The target is a nickel/cobalt transporter regulator from Aurantimonadaceae, or possibly one domain of it: MRKLAGIAGFALIASSALADTAQPATSNVNVYQYALEHPANDTSVPFLPVLGESVPAKVKIEEPQKGGRYGYFYYAGQPIIVDLATRSVVRIGQ

The starting binder is a nanobody (VHH) of 113 residues: QVQLQESGGGLVQAGGSLRLSCAASGNTSSIIGMGWYRQAPGKEREFVAAITRDGKANYADSVKGRFTISRDNAKNTVYLQMNSLKPEDTAVYYCASSLARYWGQGTQVTVSS

Residues are numbered sequentially along each chain, without an antibody numbering scheme, and all mutations are in the binder. Every structure and binding effect described here is computed, and none is measured.

The site combines the target's loop residues P46, F47, L48, V50, L51, E53 and A76 with its strand residues Y75, Q78, I80 and I92. In the starting model, the nanobody's framework covers much of the loop surface. Binder Y37 hydrogen-bonds to the backbone of target L48, binder F47 rests on target P46, F47 and L48, binder R45 forms a salt bridge with target E53, and binder W103 lies against target V50 and E53.

From the CDRs, binder I32 meets target Y75, Q78 and I92, while binder A50, T52 and R101 meet target L48, Y75 with A76, and L51, respectively. Binder N58 sits against target P46 and hydrogen-bonds to the backbone of target F47. Each mutant is built on, and compared with, the best design so far, called the current lead.

## Mutant 1: L99Y

L99, in CDR3, only grazes target L51. The L99Y variant is predicted to gain affinity for the target and becomes the current lead. The tyrosine touches L51 just as lightly, so the contacts do not explain the gain.

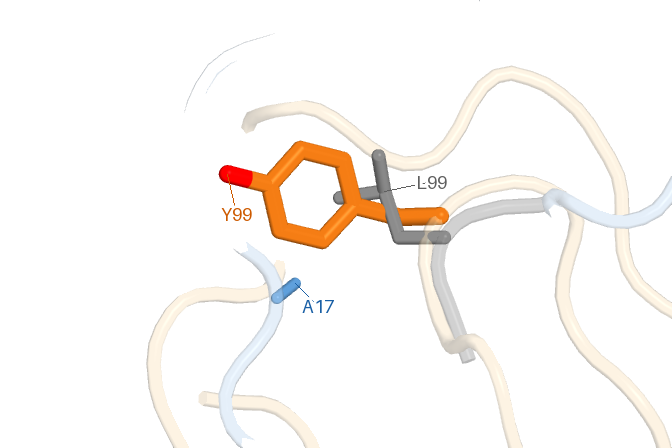
L99Y in superposition near target A17, with the old side chain gray, the new one orange and target residues blue. These views use one predicted model apiece and draw its polar contacts as dashes; the text follows the consensus of the predictions, so the two can differ.

## Mutant 2: S98F

S98, also in CDR3, brushes target L48, P49, V50, L51 and I92. S98F is expected to lower affinity sharply and is discarded. No reliable pose emerges. Although these neighbours are nonpolar, they probably leave too little room for a phenyl ring.

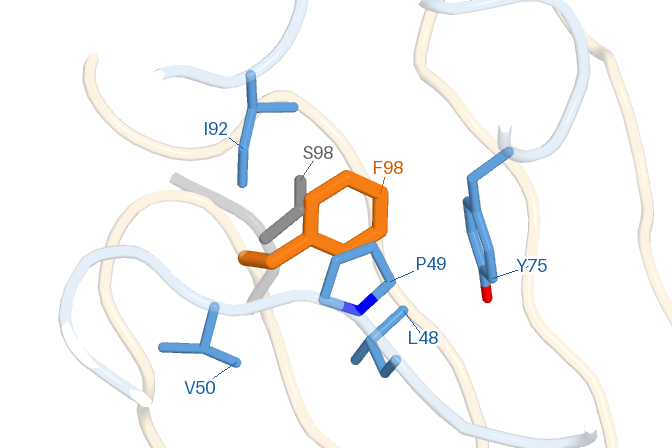
S98F with target L48, P49, V50, Y75 and I92.

## Mutant 3: S98R

The same serine, lightly touching target L48 to L51 and I92, becomes arginine. In terms of predicted binding, S98R is a large step backward, and the serine stays. The complex again cannot be modelled with confidence. Since aromatic and charged replacements fare alike, their shared bulk is the likely problem.

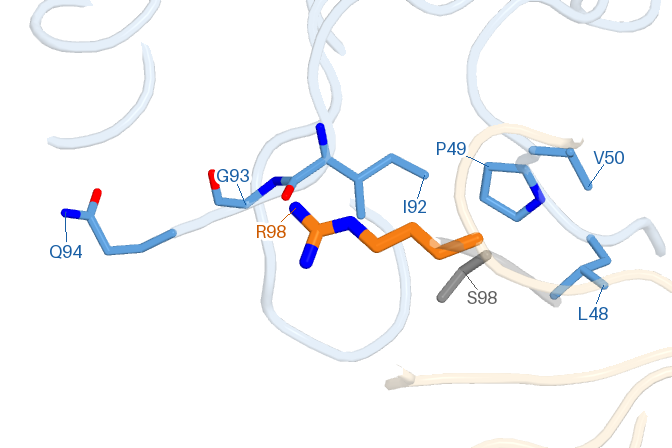
S98R in superposition beside target L48, P49, V50 and I92.

## Mutant 4: A100L

A100 of CDR3 makes slight contact with target V50. A100L makes computed binding much weaker and is dropped. The mutant has no dependable pose; the branched leucine may crowd the target loop or disturb the shape of CDR3.

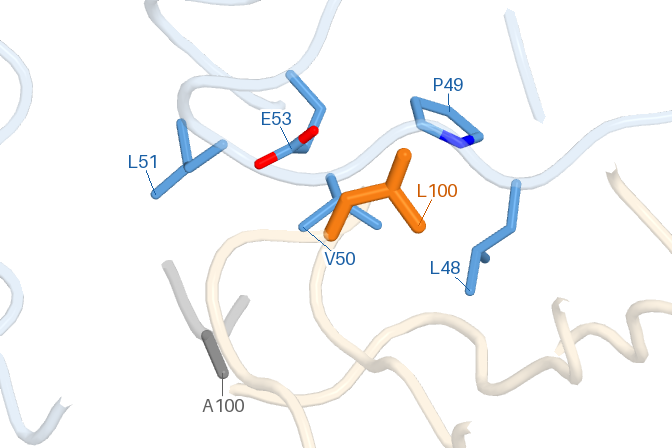
A100L in superposition beside target V50, L51 and E53.

## Mutant 5: A50I, T52Y and R101D

In CDR2, A50 rests on target L48 and T52 on target Y75 and A76, while R101 of CDR3 lies against target L51. The triple variant is predicted to lose much of its affinity, and the current lead stands. Its placement on the target is uncertain. Added bulk in CDR2 or a negative charge near target E53 could be responsible, but the effects cannot be separated.

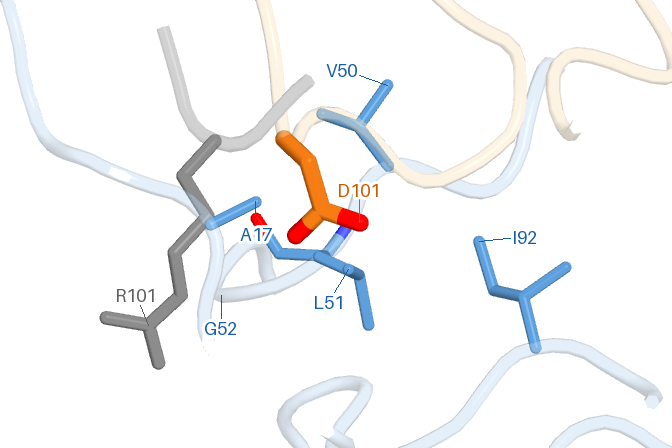
R101D in superposition near target V50, L51 and G52.

## Mutant 6: Y59L

Y59, in CDR2, scarcely reaches target P46. Y59L is expected to leave affinity about intact and is not adopted. Leucine keeps the same marginal contact, while binder R101 loses its packing against target L51. Position 59 appears too peripheral for its ring to matter much.

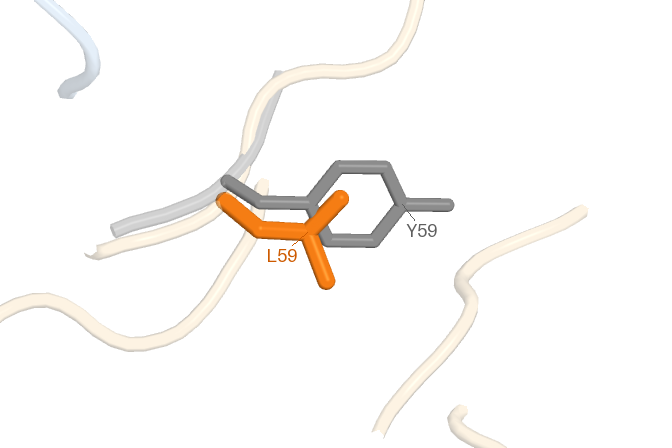
Y59L, with no target residue close enough to be drawn.

## Mutant 7: G33A

G33 of CDR1 is in faint contact with target L48. In terms of predicted binding, G33A is an improvement, and it joins L99Y in the current lead. The new methyl group packs against target Y75, and binder Y37 now packs against target L48 as well as hydrogen-bonding to it. Alanine probably fills a small gap and may also stiffen CDR1.

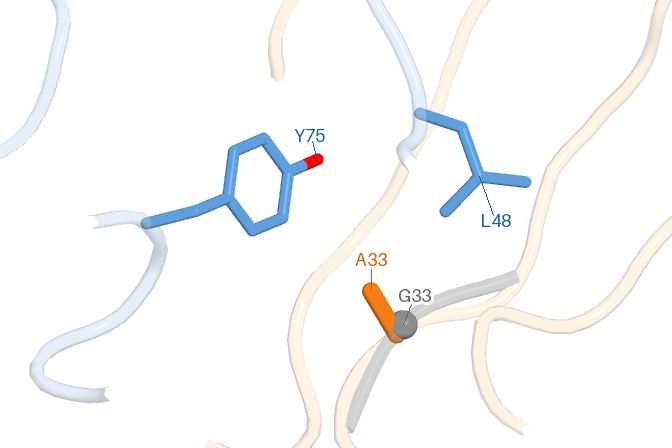
G33A with target L48 and Y75.

## Mutant 8: A33Y, N58W and R101M

In the current lead, A33 rests on target Y75. N58 contacts target P46 and hydrogen-bonds to target Y75 and the F47 backbone. R101 lies along target L51 and G52, with a hydrogen bond to the G52 backbone and a salt bridge to target E53. Together the mutations make computed binding far weaker, and none is kept. No trustworthy pose is found. Two large rings arrive as several polar bonds are put at risk, so no single cause can be assigned.

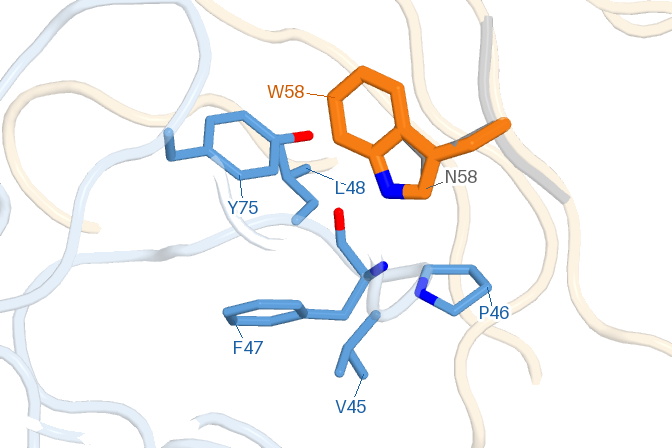
N58W in superposition beside target P46, F47, L48 and Y75.

## Mutant 9: G35A, Y99L and R101S

G35 of CDR1 skims target L48, Y99 skims target L51 and I92, and R101 engages target L51, G52 and E53. This variant is predicted to lose affinity heavily and is set aside. It has no well-defined binding mode. Y99L undoes an earlier gain, serine cannot form the salt bridge, and alanine may crowd L48, though their individual shares are unknown.

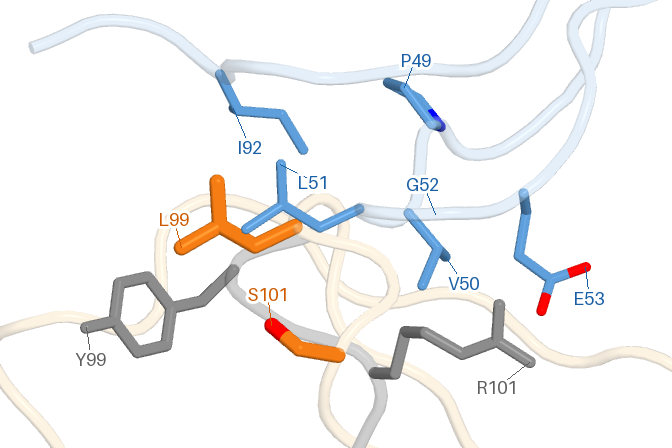
R101S and Y99L in superposition near target L51, G52, E53 and I92.

## Mutant 10: S98F

S98F returns, now in a binder carrying G33A, where S98 still brushes target L48 to L51 and I92. It is again expected to lower affinity severely and is rejected. Once more no convincing pose appears, suggesting that the change in CDR1 opens no room for a ring here.

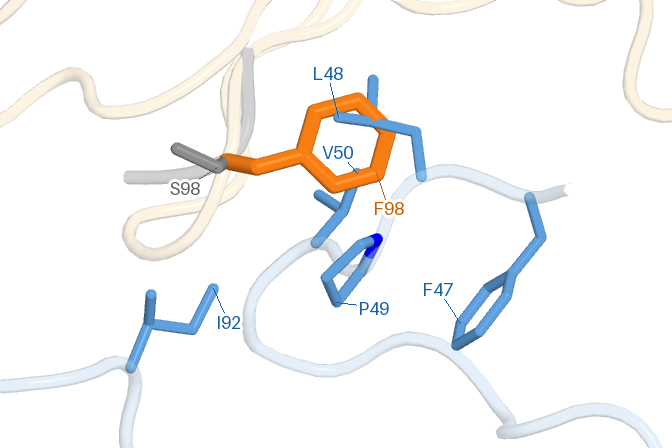
S98F in superposition beside target L48, P49, V50 and I92.

## Mutant 11: Y59K, A96P and Y99R

All three original residues touch the target only lightly: Y59 at P46, A96 of CDR3 at L48 and V50, and Y99 at L51 and I92. In terms of predicted binding, the combination is an improvement, and all three mutations enter the current lead. P96 packs against target L48 and V50, whereas K59 and R99 remain marginal at target P46 and L51. Proline's compact, nonpolar ring plausibly suits this patch, but the gain belongs to the three mutations jointly.

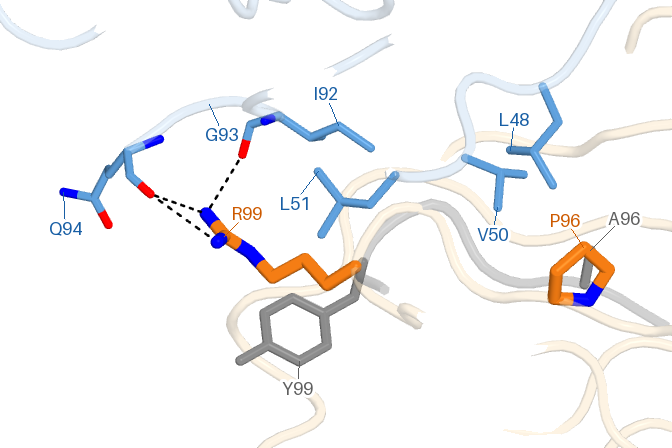
A96P and Y99R with target L48, V50, L51 and I92.

## Mutant 12: P96R

P96 now sits against target L48 and V50. P96R makes computed binding much weaker, so proline is retained. The arginine forms a salt bridge with target E53, but binder R45 loses its own bridge to that residue and binder W103 no longer packs against it. The new ion pair seems merely to displace an existing one, at the cost of proline's nonpolar packing.

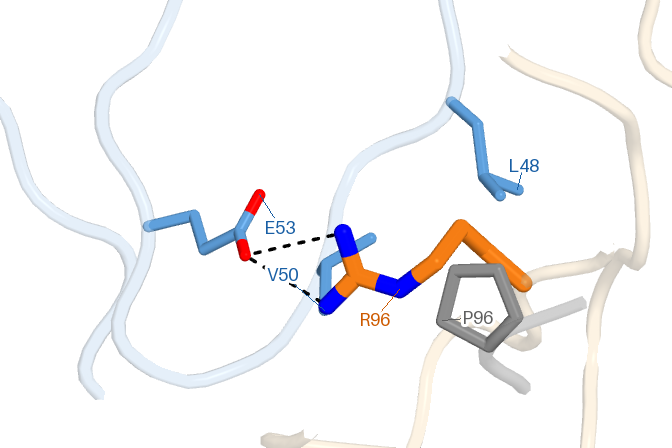
P96R with target L48, V50 and E53.

## Mutant 13: P96Y

Tyrosine takes the place of the same proline against target L48 and V50. The P96Y variant is predicted to lose a great deal of affinity and goes no further. The model cannot settle on a pose, probably because a space that fits proline is too small for an aromatic side chain.

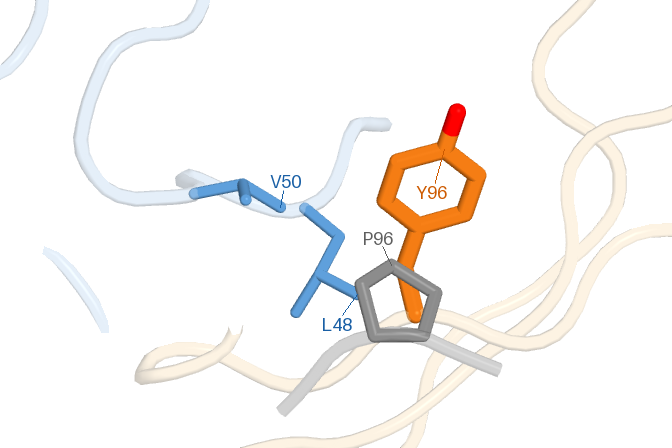
P96Y with target L48 and V50.

## Mutant 14: G35Y

G35 lies just within reach of target L48. G35Y is expected to lower affinity greatly, and the glycine stays. No credible complex results. The light contact probably reflects glycine's lack of a side chain more than any spare room.

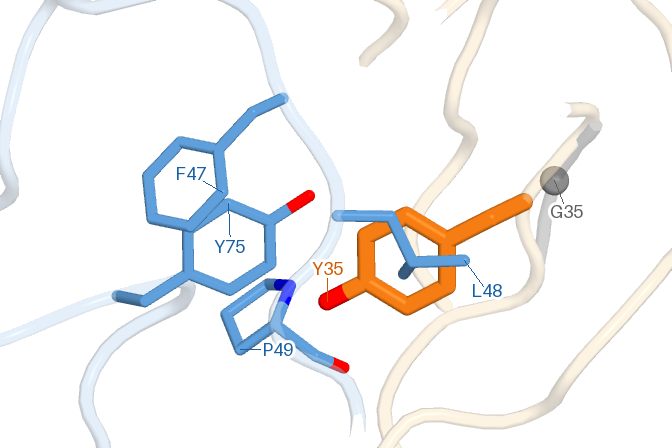
G35Y in superposition beside target F47, L48, P49 and Y75.

## Mutant 15: A50K

A50 packs directly against target L48. In terms of predicted binding, A50K is a major step backward and is not retained. The pose becomes unreliable. Lysine would put a long, charged chain against a hydrophobic residue, and a size limit here would also be consistent with the mutant containing A50I.

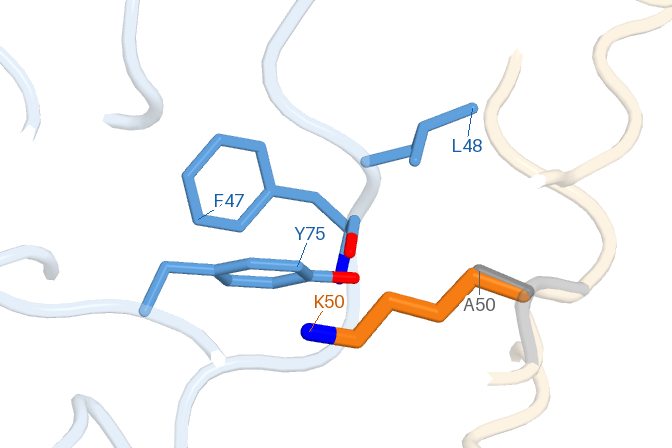
A50K in superposition beside target F47, L48 and Y75.

## Mutant 16: P96T

P96, packed against target L48 and V50, is replaced by the similarly sized threonine. P96T makes computed binding weaker, though less drastically than arginine or tyrosine, and the current lead is unchanged. Threonine only grazes L48 and V50, and binder A33 loses its packing on target Y75. Small size alone seems insufficient; proline's nonpolar surface or its backbone constraint probably matters too.

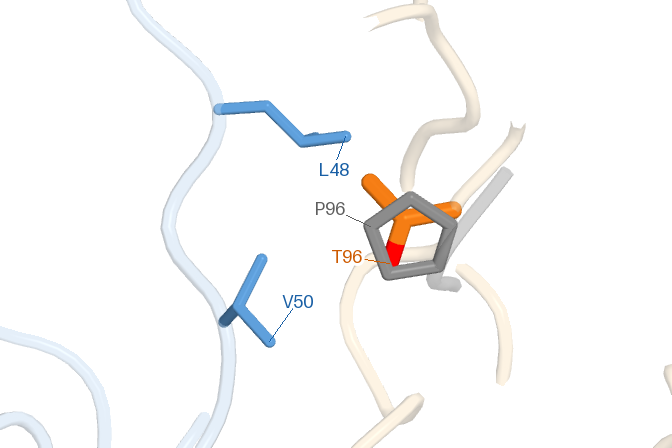
P96T with target L48 and V50.

## Mutant 17: G35A, S98T and R101F

In the current lead, G35 brushes target L48, S98 brushes target L51, and R101 no longer has a steady target contact. The triple variant is predicted to lose affinity steeply and is abandoned. It adopts a different pose, with F101 against target L48, Y75, A76, Q78 and I92. T98 skims target Q78 and Q94, and A35 has no lasting contact. The phenylalanine's broad contacts evidently do not make up for leaving the original arrangement, and which mutation drives the move is unresolved.

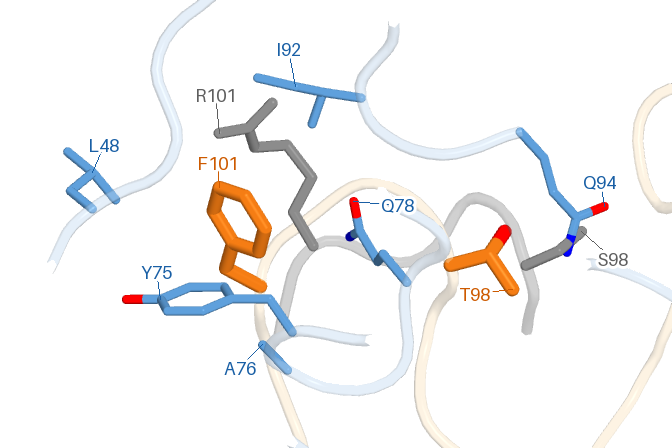
R101F and S98T in superposition with target L48, Y75, A76, Q78, I92 and Q94.

## Mutant 18: G35R

G35, at the edge of target L48, is changed to arginine. G35R is expected to lower affinity drastically and is not carried forward. As with tyrosine, no clear pose is obtained. Both mutants containing G35A also fare poorly, which is consistent with a very tight space, although alanine is never tested alone.

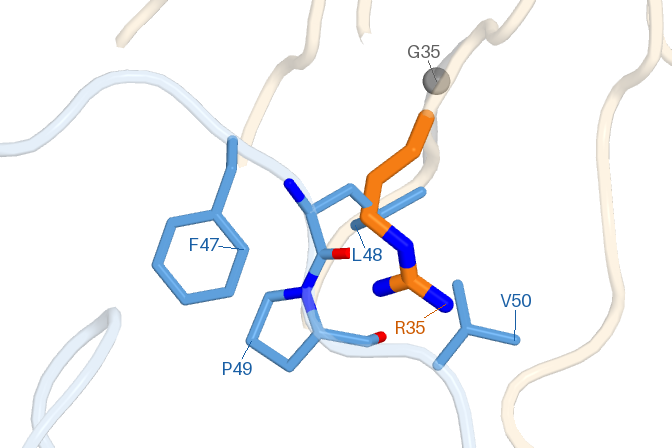
G35R in superposition beside target F47, L48, P49 and V50.

## Mutant 19: A33M

A33 places its methyl group on target Y75. In terms of predicted binding, A33M is a step backward, and alanine remains. Methionine reaches target L48, P49, Y75 and Q78, but the pose shifts. Binder K56 gains packing on target A76, and binder N58 gains packing on target Y75 and a hydrogen bond to the target V45 backbone. Meanwhile binder R45, A50 and N58 lose their respective contacts with target E53, L48 and P46. The longer side chain probably overfills the gap and pushes the binder off established contacts.

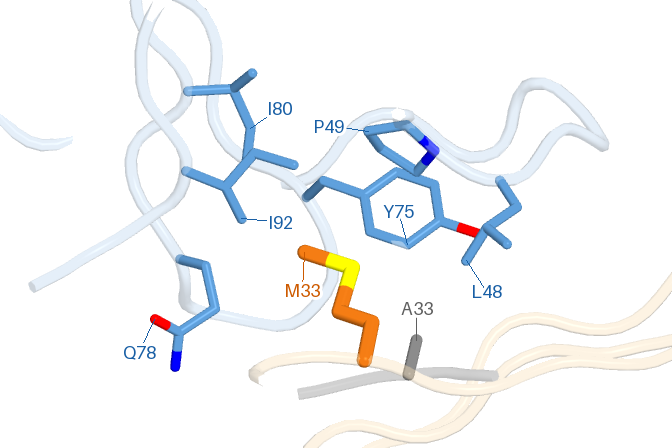
A33M with target L48, P49, Y75, Q78, I80 and I92.

## The final design and what the target favors

The best design overall is mutant 11, which differs from the start by G33A, Y59K, A96P and L99R: QVQLQESGGGLVQAGGSLRLSCAASGNTSSIIAMGWYRQAPGKEREFVAAITRDGKANKADSVKGRFTISRDNAKNTVYLQMNSLKPEDTAVYYCPSSRARYWGQGTQVTVSS

Its predicted binding is far better than that of the starting nanobody, and its interface is modelled with confidence.

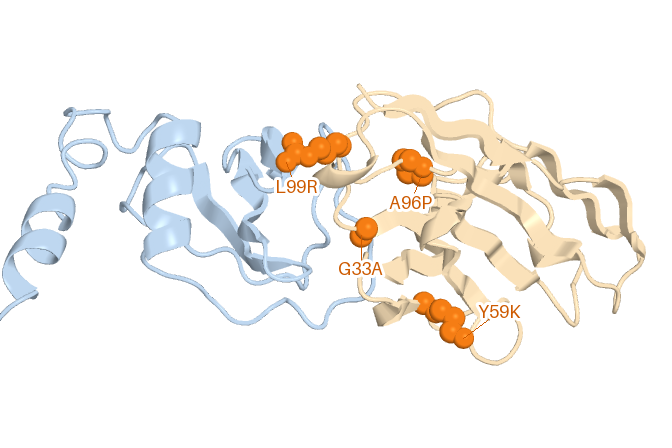
The whole final complex, with the target pale blue, the binder pale orange and side chains that differ from the start as orange spheres.

The predictions favor a close, largely nonpolar fit around target L48, which is contacted by binder Y37, F47, A50 and P96. Small residues suit this region: alanine at binder 33 against target Y75, glycine at 35, alanine at 50, proline at 96 against target L48 and V50, serine at 98 and alanine at 100.

Around this centre, the favored model keeps hydrogen bonds from binder Y37 and N58 to the target backbone at L48 and F47. Target E53 pairs with the positive charge of binder R45 and hydrogen-bonds to binder W103, whose ring also covers target V50. Binder I32 packs against target Q78 and I92, and binder T52 against target A76. None of these binder residues is mutated alone, so their importance is inferred from the structure. Binder positions 59 and 99 are peripheral and accept varied side chains, while the role of R101 remains unsettled.

The predictions disfavor long or aromatic side chains at binder 33, 35, 96 and 98, lysine at 50, leucine at 100 and a charge that competes with binder R45. On this target, added contacts appear to help when they preserve the existing pose.